The target was the ATP-dependent Clp protease adapter protein ClpS from Myxococcia.

Target sequence: MPKKEGALERDLQTLDKPKVQRPRLYEVLLHNDDYTTQEFVVYVLMRFFHHDAAKARQIMLHVHTRGVGVAGVFTYEVAETKAQQTIRFAREHEMPLQASIRAQEGSGGGEGSADGGGRA

Starting antibody Fv, with heavy (HC) and light (LC) chains each numbered sequentially: VH: QVQLQQSGAELVRAGSSVKMSCKASGYDFTSSYMNWVKQRPGQGLEWIGYIGVERGFTSYNEKFKGKTTLTVDRSSSTAYMQLRSLTSEDAAVYFCARLAGTSPNPKSNEGASWGQGTTLTVSS VL: DIQMTQTTSSLSASLGDRVTISCRASQDIYNSLNWYQQKPDGTVKLLIYYTSNLYSGVPSRFSGSGSGTDYSLTISNLEHEDIATYFCQQAYSRPFTFGGGTKLEIK

Structure prediction before any mutation:
């Protein structure tokens, strides 16, 4: 039960600490196309993005109806790897599925550039 | 308006090959996919495969792998299907088609269209 | 492969009638089901995509419904131009497969 005083002191110590930077996070986007099947997209979301079946279908339907959807959020290197794994796997299975990454707005410990979004 | 204009009827000897064409107009051919579908007389429709025009990306029904080759010529907006080692089982009408997509998104289904069909007769 | 079954191969009805054409998939296809019409001259066109969405230019007397493995096309107020063969097609899993067709004739 030592957490009572420790919690208070840790709060005060946090106030004096140097800025701690968190890694910028990146979204992996799946893009709708005419011929990648629902079955395949659900499989990708479960296998490579570790969603359960219900969540995978929700994301898949969002991609199909809205044209694009977020499959997951990771650090830059992991997001890039996930996107490339998805594209490679799709091509091996004769699916035209496209994937890309983009910076998640507001991530990165607040040091992100306002101009980095480039939103049109 | 989307138009898919297929090459004329073919009469070809068993054992040889044939290549039929599907000329597309009225839409952005390069960003599209072209399906091919077989229909034998009095029978249903069989999906052969598709080709994505931009990348030349193909997908075939396993039943038709080895029998068919799908290609495109972007400069002439034309898709091709070659059938090899013809037998009487290959005598059919062959359609090129922009099938409905896999989603409810209206954009994915825009411009769905079928060619008029190419009749293939195989002589012994 | 997903098998698509249209148990009724031929159907005869009168002008003005309402008919329903059934299509059954061998497994759940999650509404990824399209309907095509083939006229007697052989021309084919899309009627309904993704179970219930009416394709542009198709008369509103056509409608689609269903879920899971069971789907149907309904044609109300039959007109002479509706003489055709109707095919369902699943797009859930490759290879894409079609039902055997239902030929509609008008008395």

All structures and outcomes here were computed, and no affinity was measured.

## Variant 1

HC S103→N + LC S32→K + LC R94→Y was predicted to bind more weakly than the starting design. HC S103 had packed against target H64, LC S32 had grazed target Q38, and LC R94 had hydrogen-bonded to the backbone of target H93 and E94. The variant could not be placed reliably, leaving the cause unresolved.

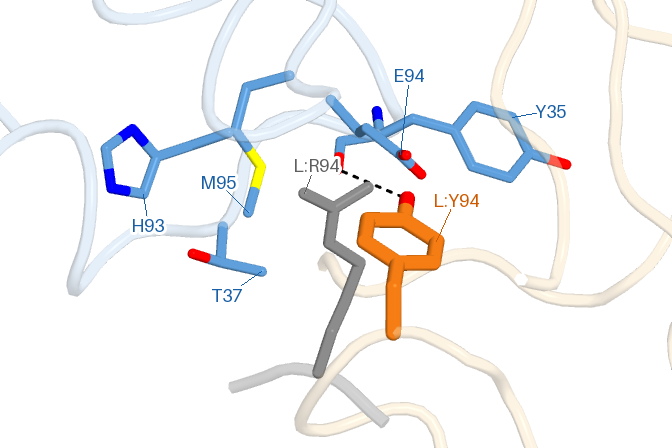
LC R94→Y near target H93, E94 and M95, with the old side chain gray, the new one orange and target residues blue. Here and below, any dashes link polar atoms that lie close in one sampled model; some don't hold up in repeat predictions, and the text doesn't count them.

## Variant 2

The modelled outcome of HC R55→H + HC N105→G + LC Y50→L was a large loss in target engagement. HC R55 had sat near the like-charged target R91, HC N105 had brushed target H64 and T65, and LC Y50 had hydrogen-bonded to target Q38. No dependable pose emerged, and any relief of charge repulsion was apparently outweighed.

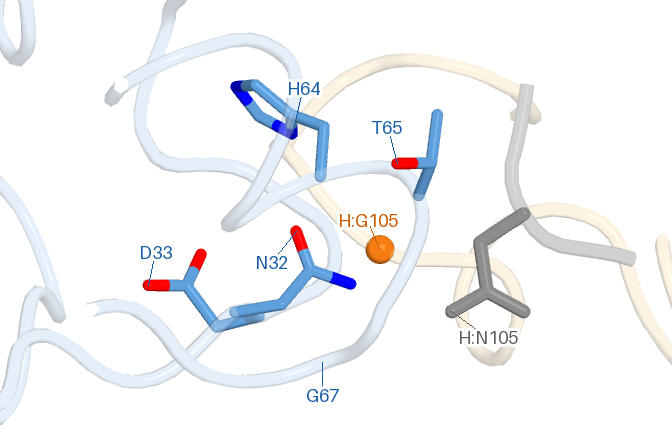
HC N105→G, overlaid on the earlier pose, near target N32, H64 and T65.

## Variant 3

For HC G101→L + LC Y92→D + LC F96→L, the computed effect on binding was strongly unfavorable. HC G101 had scarcely touched target D34, but LC Y92 had packed against target Q38 and E39, and LC F96 against target Y35 and T37. The new pose was uncertain. Removing both rings and introducing an acid near target E39 were plausible costs.

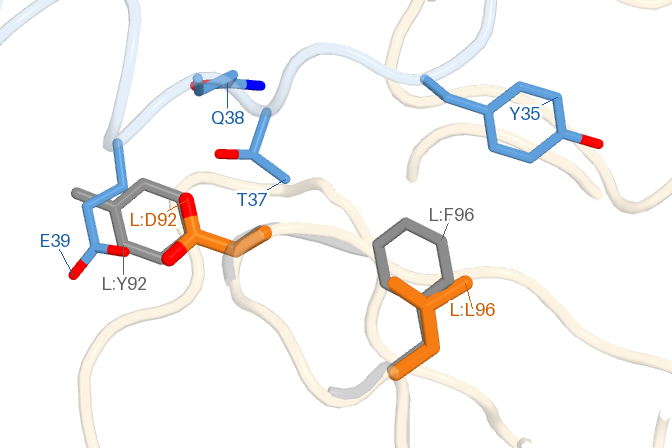
LC Y92→D + LC F96→L, overlaid on the earlier pose, near target Y35, T37, Q38 and E39.

## Variant 4

The LC Y50→F variant, modelled with the target, appeared to be a weaker binder. Without its hydroxyl, this CDR-L2 residue lost the hydrogen bond to target Q38 and only grazed it, suggesting that the polar group mattered. Elsewhere, HC T102 gained packing on target T36, while HC F57 lost it on target P96.

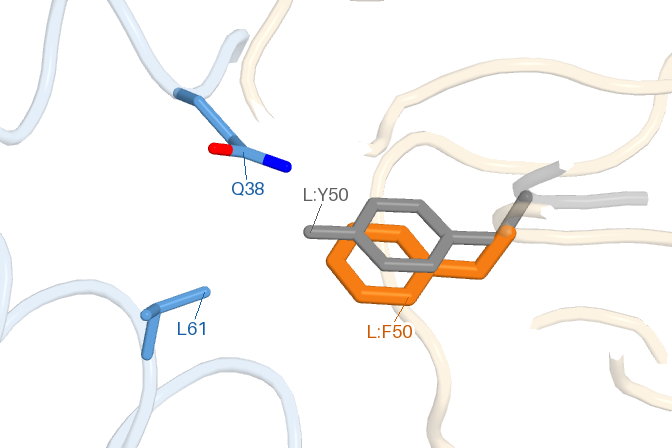
LC Y50→F near target Q38 and L61.

## Variant 5

LC Y92→R was predicted to be highly unfavorable for binding. The CDR-L3 tyrosine had rested on the helical target residues Q38 and E39, with its backbone hydrogen-bonded to target T37. Arginine might have paired with target E39, but yielded no reliable pose. A flexible, charged chain probably substituted poorly for the flat ring.

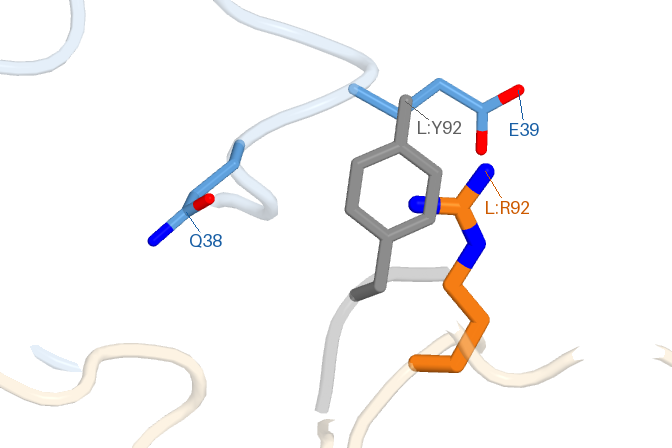
LC Y92→R near target Q38 and E39.

## Variant 6

HC G101→K + LC S32→N + LC R94→N was expected to strengthen binding, and became the running best. In CDR-H3, HC K101 formed a salt bridge with target D34, which glycine had hardly reached, and packed against it and target Y35. In CDR-L1, the longer amide of LC N32 turned a glancing contact with target Q38 into a hydrogen bond with packing.

LC N94 kept contact with target M95 but gave up the arginine's hydrogen bonds, and HC Y50 and HC S59 lost theirs to target E94. The gains at target D34 and Q38 may have outweighed these losses, although no substitution was tested alone.

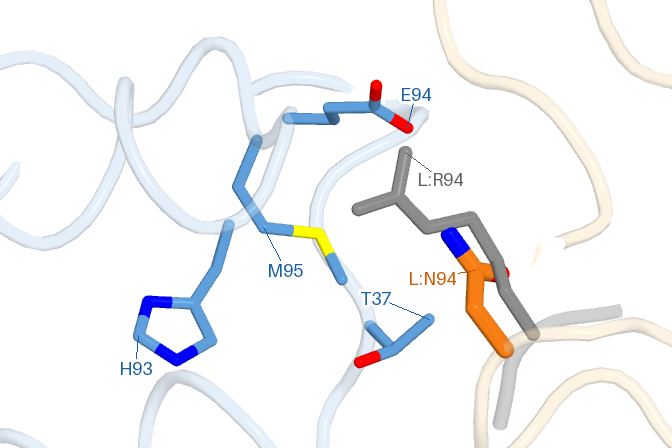
LC R94→N near target T37, H93, E94 and M95.

## Variant 7

LC Y30→F was about equivalent to the running best in predicted binding and was not retained. Phenylalanine preserved the CDR-L1 packing against target R57 and added a backbone hydrogen bond to it. Aromatic faces stack well on arginine, so the hydroxyl was probably dispensable.

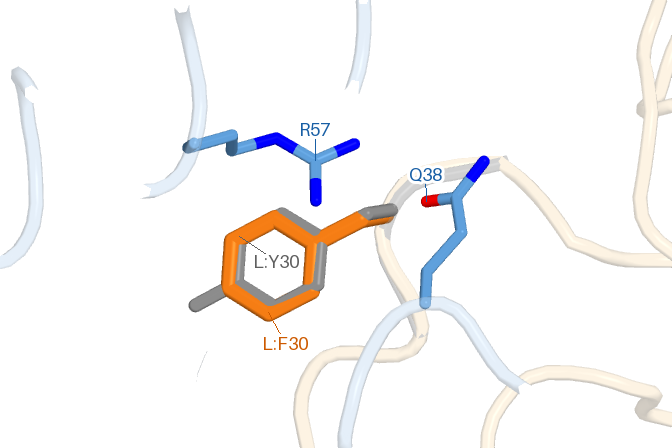
LC Y30→F near target Q38 and R57.

## Variant 8

The computed outcome of LC Y30→R was a large loss in engagement. The ring that had lain against target R57 was replaced by a like charge, and the complex could not be modelled with confidence. Lost packing and repulsion were both plausible causes.

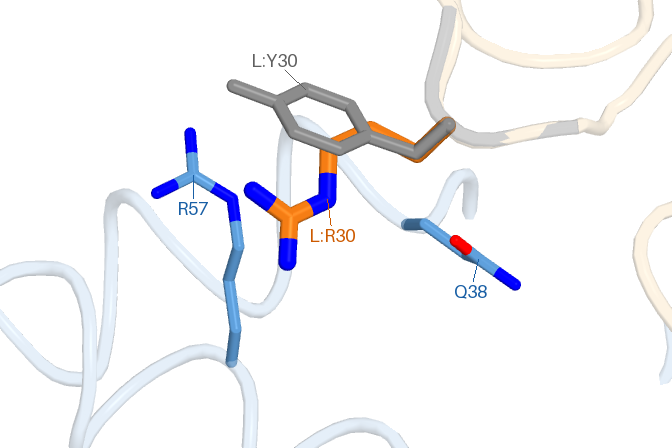
LC Y30→R, overlaid on the earlier pose, near target Q38 and R57.

## Variant 9

For HC S32→Q + HC F57→L + LC Y92→K, the predicted effect on binding was strongly unfavorable. HC S32 had only skimmed target Y35, whereas HC F57 had covered target R91, E94, M95 and P96, and LC Y92 had covered target Q38 and E39. No trustworthy pose resulted. The loss of two broad aromatic contacts was a likely, though unisolated, cause.

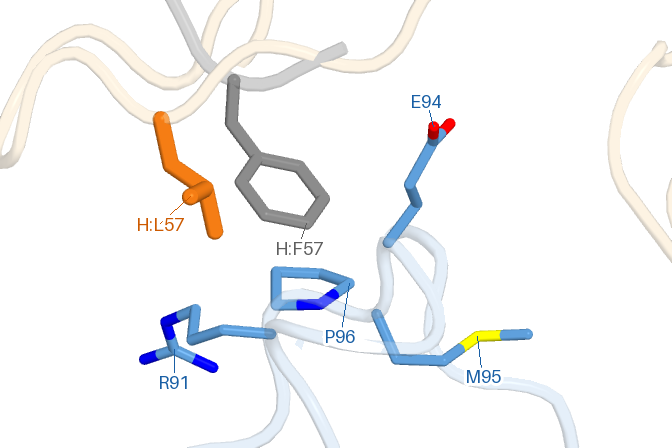
HC F57→L near target R91, E94, M95 and P96.

## Variant 10

The modelled HC E110→K variant seemed essentially no different as a binder and was not carried forward. Neither side chain at this CDR-H3 position contacted the target steadily, which probably explained why charge reversal was tolerated. HC S59 gained packing on target E94 without evident benefit.

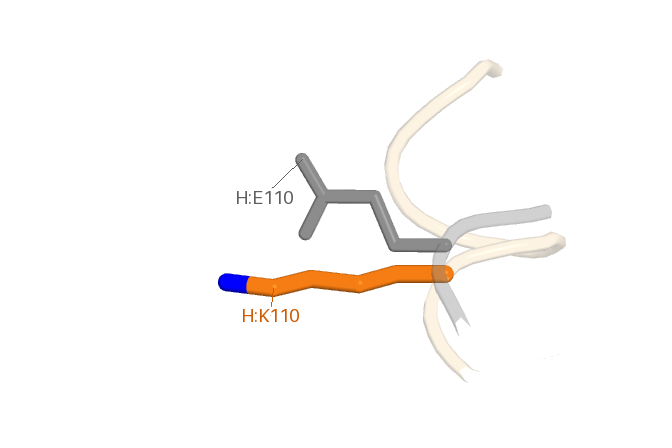
HC E110→K, with no target residue close enough to be drawn.

## Variant 11

HC Y33→L + HC F57→V + HC S59→Y was predicted to be unfavorable for binding. HC L33 still packed on target Y35 and added a backbone hydrogen bond to it, but lost target P96. HC V57 made none of the phenylalanine's contacts. HC Y59 reached target E94 and M95, apparently without compensating for that uncovered patch.

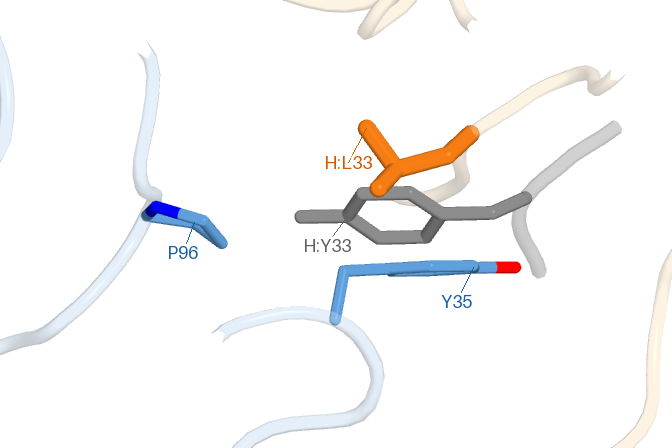
HC Y33→L near target Y35 and P96.

## Variant 12

There was reason to expect much weaker binding from LC S93→L. The CDR-L3 serine had hydrogen-bonded to and packed against target E39, and the variant had no well-defined pose. Leucine offers a carboxylate no side-chain donor, and its bulk may also have crowded the site.

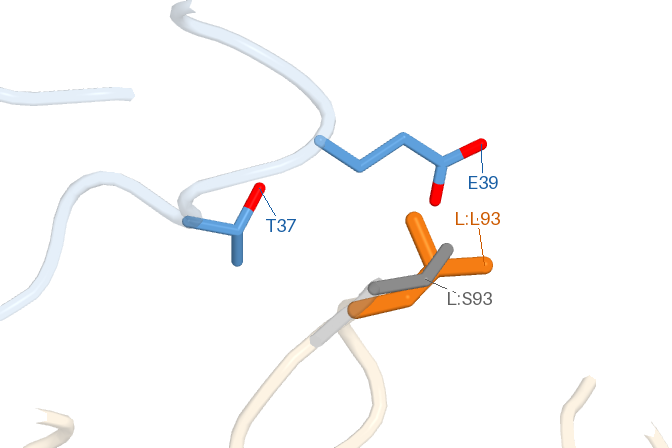
LC S93→L near target T37 and E39.

## Variant 13

HC T102→N + LC Y30→E + LC S93→N was far weaker than the running best in predicted binding. HC T102 had lightly touched target D34, T36, Q38 and H64, LC Y30 had packed on target R57, and LC S93 had bonded to target E39. The pose became unreliable, although glutamate could in principle pair with arginine and asparagine can donate hydrogen bonds. Shape may have mattered as much as polarity.

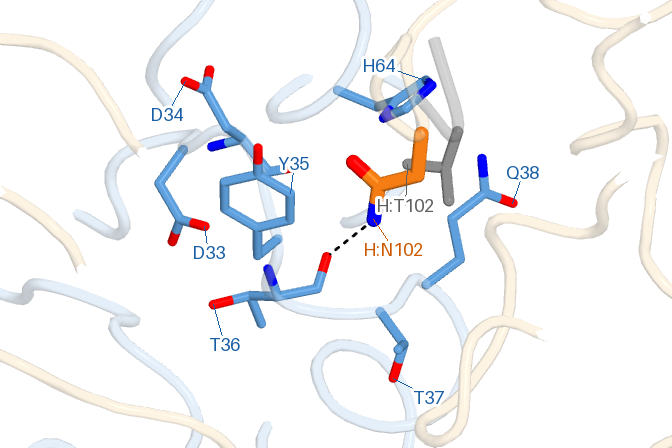
HC T102→N near target D34, T36, Q38 and H64.

## Variant 14

The modelled outcome of LC Y92→R, now made on the running best from variant 6, was a large loss. The tyrosine had packed on target Q38 and E39 and shared a backbone hydrogen bond with the latter. Arginine again gave no credible pose, suggesting a need for the ring in both backgrounds.

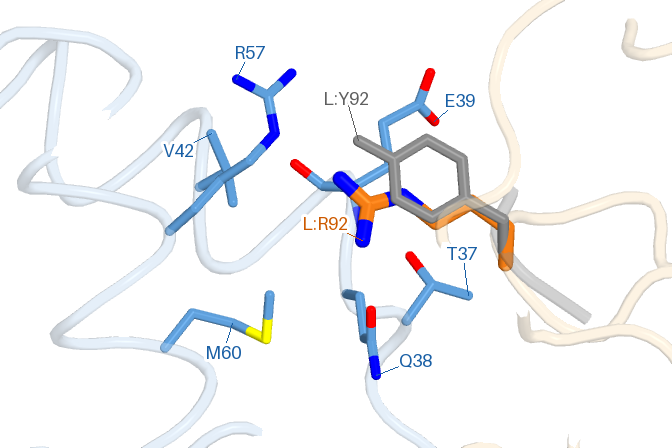
LC Y92→R, overlaid on the earlier pose, near target T37, Q38 and E39.

## Variant 15

For HC S59→Y + HC S108→N + LC A91→L, the computed effect on binding was unfavorable. HC Y59 gained packing on target H93 and E94, and HC Y50 regained its hydrogen bond to the target E94 backbone. HC N108 lost a marginal contact with target D34, while LC L91, like alanine, only grazed target T37. These contacts did not explain the decline.

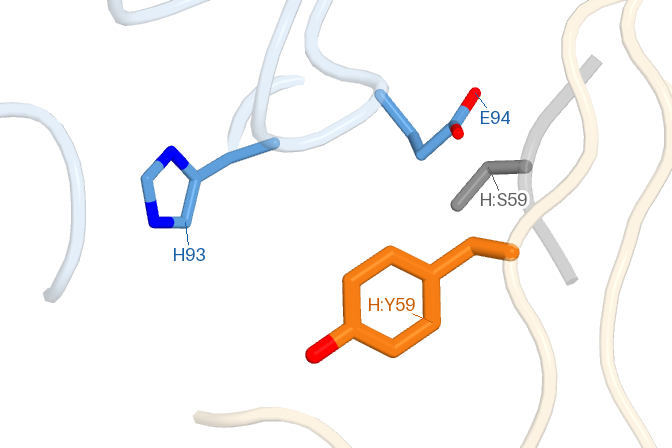
HC S59→Y near target H93 and E94.

## Variant 16

The HC T58→V + HC K101→P + HC N109→Q variant appeared to be a weaker binder in the model. Proline lost the lysine's salt bridge to target D34 and its packing on target D34 and Y35. HC position 58 still only brushed target E94, and HC position 109 remained without steady contact. The lysine's removal was therefore the likeliest cause, though it was not isolated.

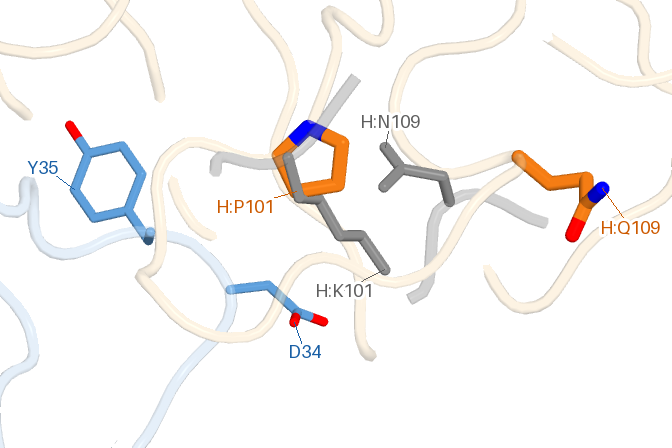
HC K101→P + HC N109→Q, shown with target D34 and Y35.

## Variant 17

HC Y33→G was predicted to be favorable for binding and became the running best. The CDR-H1 tyrosine had packed on target Y35 and P96, whereas glycine hydrogen-bonded to target D34 through its backbone. HC S32 and HC Y50 also gained hydrogen bonds to target D34, and framework HC W47 packed on target Y35. LC S93 lost packing on target E39 but kept its hydrogen bond. Removing the side chain probably let the target loop settle closer, which the bulkier leucine of variant 11 may not have allowed.

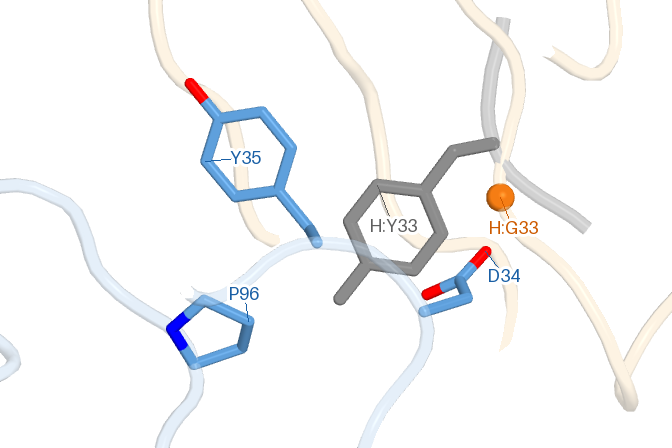
HC Y33→G near target D34, Y35 and P96.

## Final design and target preferences

Variant 17 was the best overall, carrying HC Y33→G + HC G101→K + LC S32→N + LC R94→N. Its predicted binding was far better than that of the starting design, with moderate confidence in the interface.

Final sequence: VH: QVQLQQSGAELVRAGSSVKMSCKASGYDFTSSGMNWVKQRPGQGLEWIGYIGVERGFTSYNEKFKGKTTLTVDRSSSTAYMQLRSLTSEDAAVYFCARLAKTSPNPKSNEGASWGQGTTLTVSS VL: DIQMTQTTSSLSASLGDRVTISCRASQDIYNNLNWYQQKPDGTVKLLIYYTSNLYSGVPSRFSGSGSGTDYSLTISNLEHEDIATYFCQQAYSNPFTFGGGTKLEIK

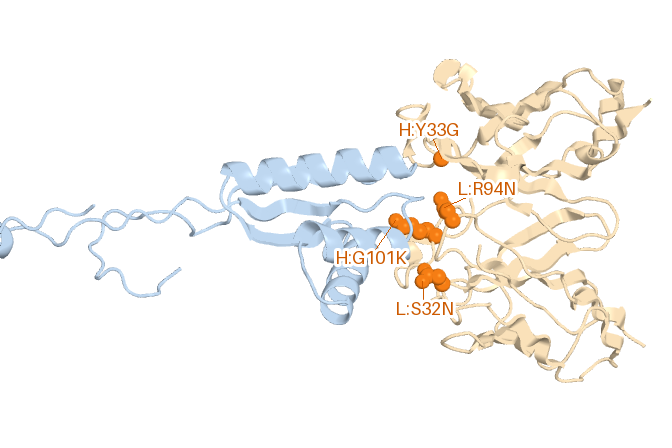
The final complex, with the target pale blue, the binder pale orange and side chains differing from the start as orange spheres.

At the target D34–Y35 loop, the predictions favored room and hydrogen-bond donors. Glycine at HC 33 accompanied bonds from HC S32 and HC Y50 to target D34, against which HC K101 packed, although its salt bridge was absent from the final model. Target Y35 lay against HC W47, HC Y50 and LC F96, and hydrogen-bonded to HC S59 and LC N94.

At target Q38 and E39, the models favored the ring of LC Y92 with polar partners nearby: asparagine at LC 32, tyrosine at LC 50 and serine at LC 93. Target R57 accepted either tyrosine or phenylalanine at LC 30. Target R91 and E94–P96 appeared to prefer the broad ring of HC F57, with HC K65 forming a salt bridge to target E94.

The predictions disfavored charged replacements at LC 30 or LC 92, even where an opposite target charge lay close, as well as leucine at LC 93 and loss of the LC Y50 hydroxyl. Smaller aliphatic residues at HC 57 and proline at HC 101 also fared poorly, but were tested only in combinations.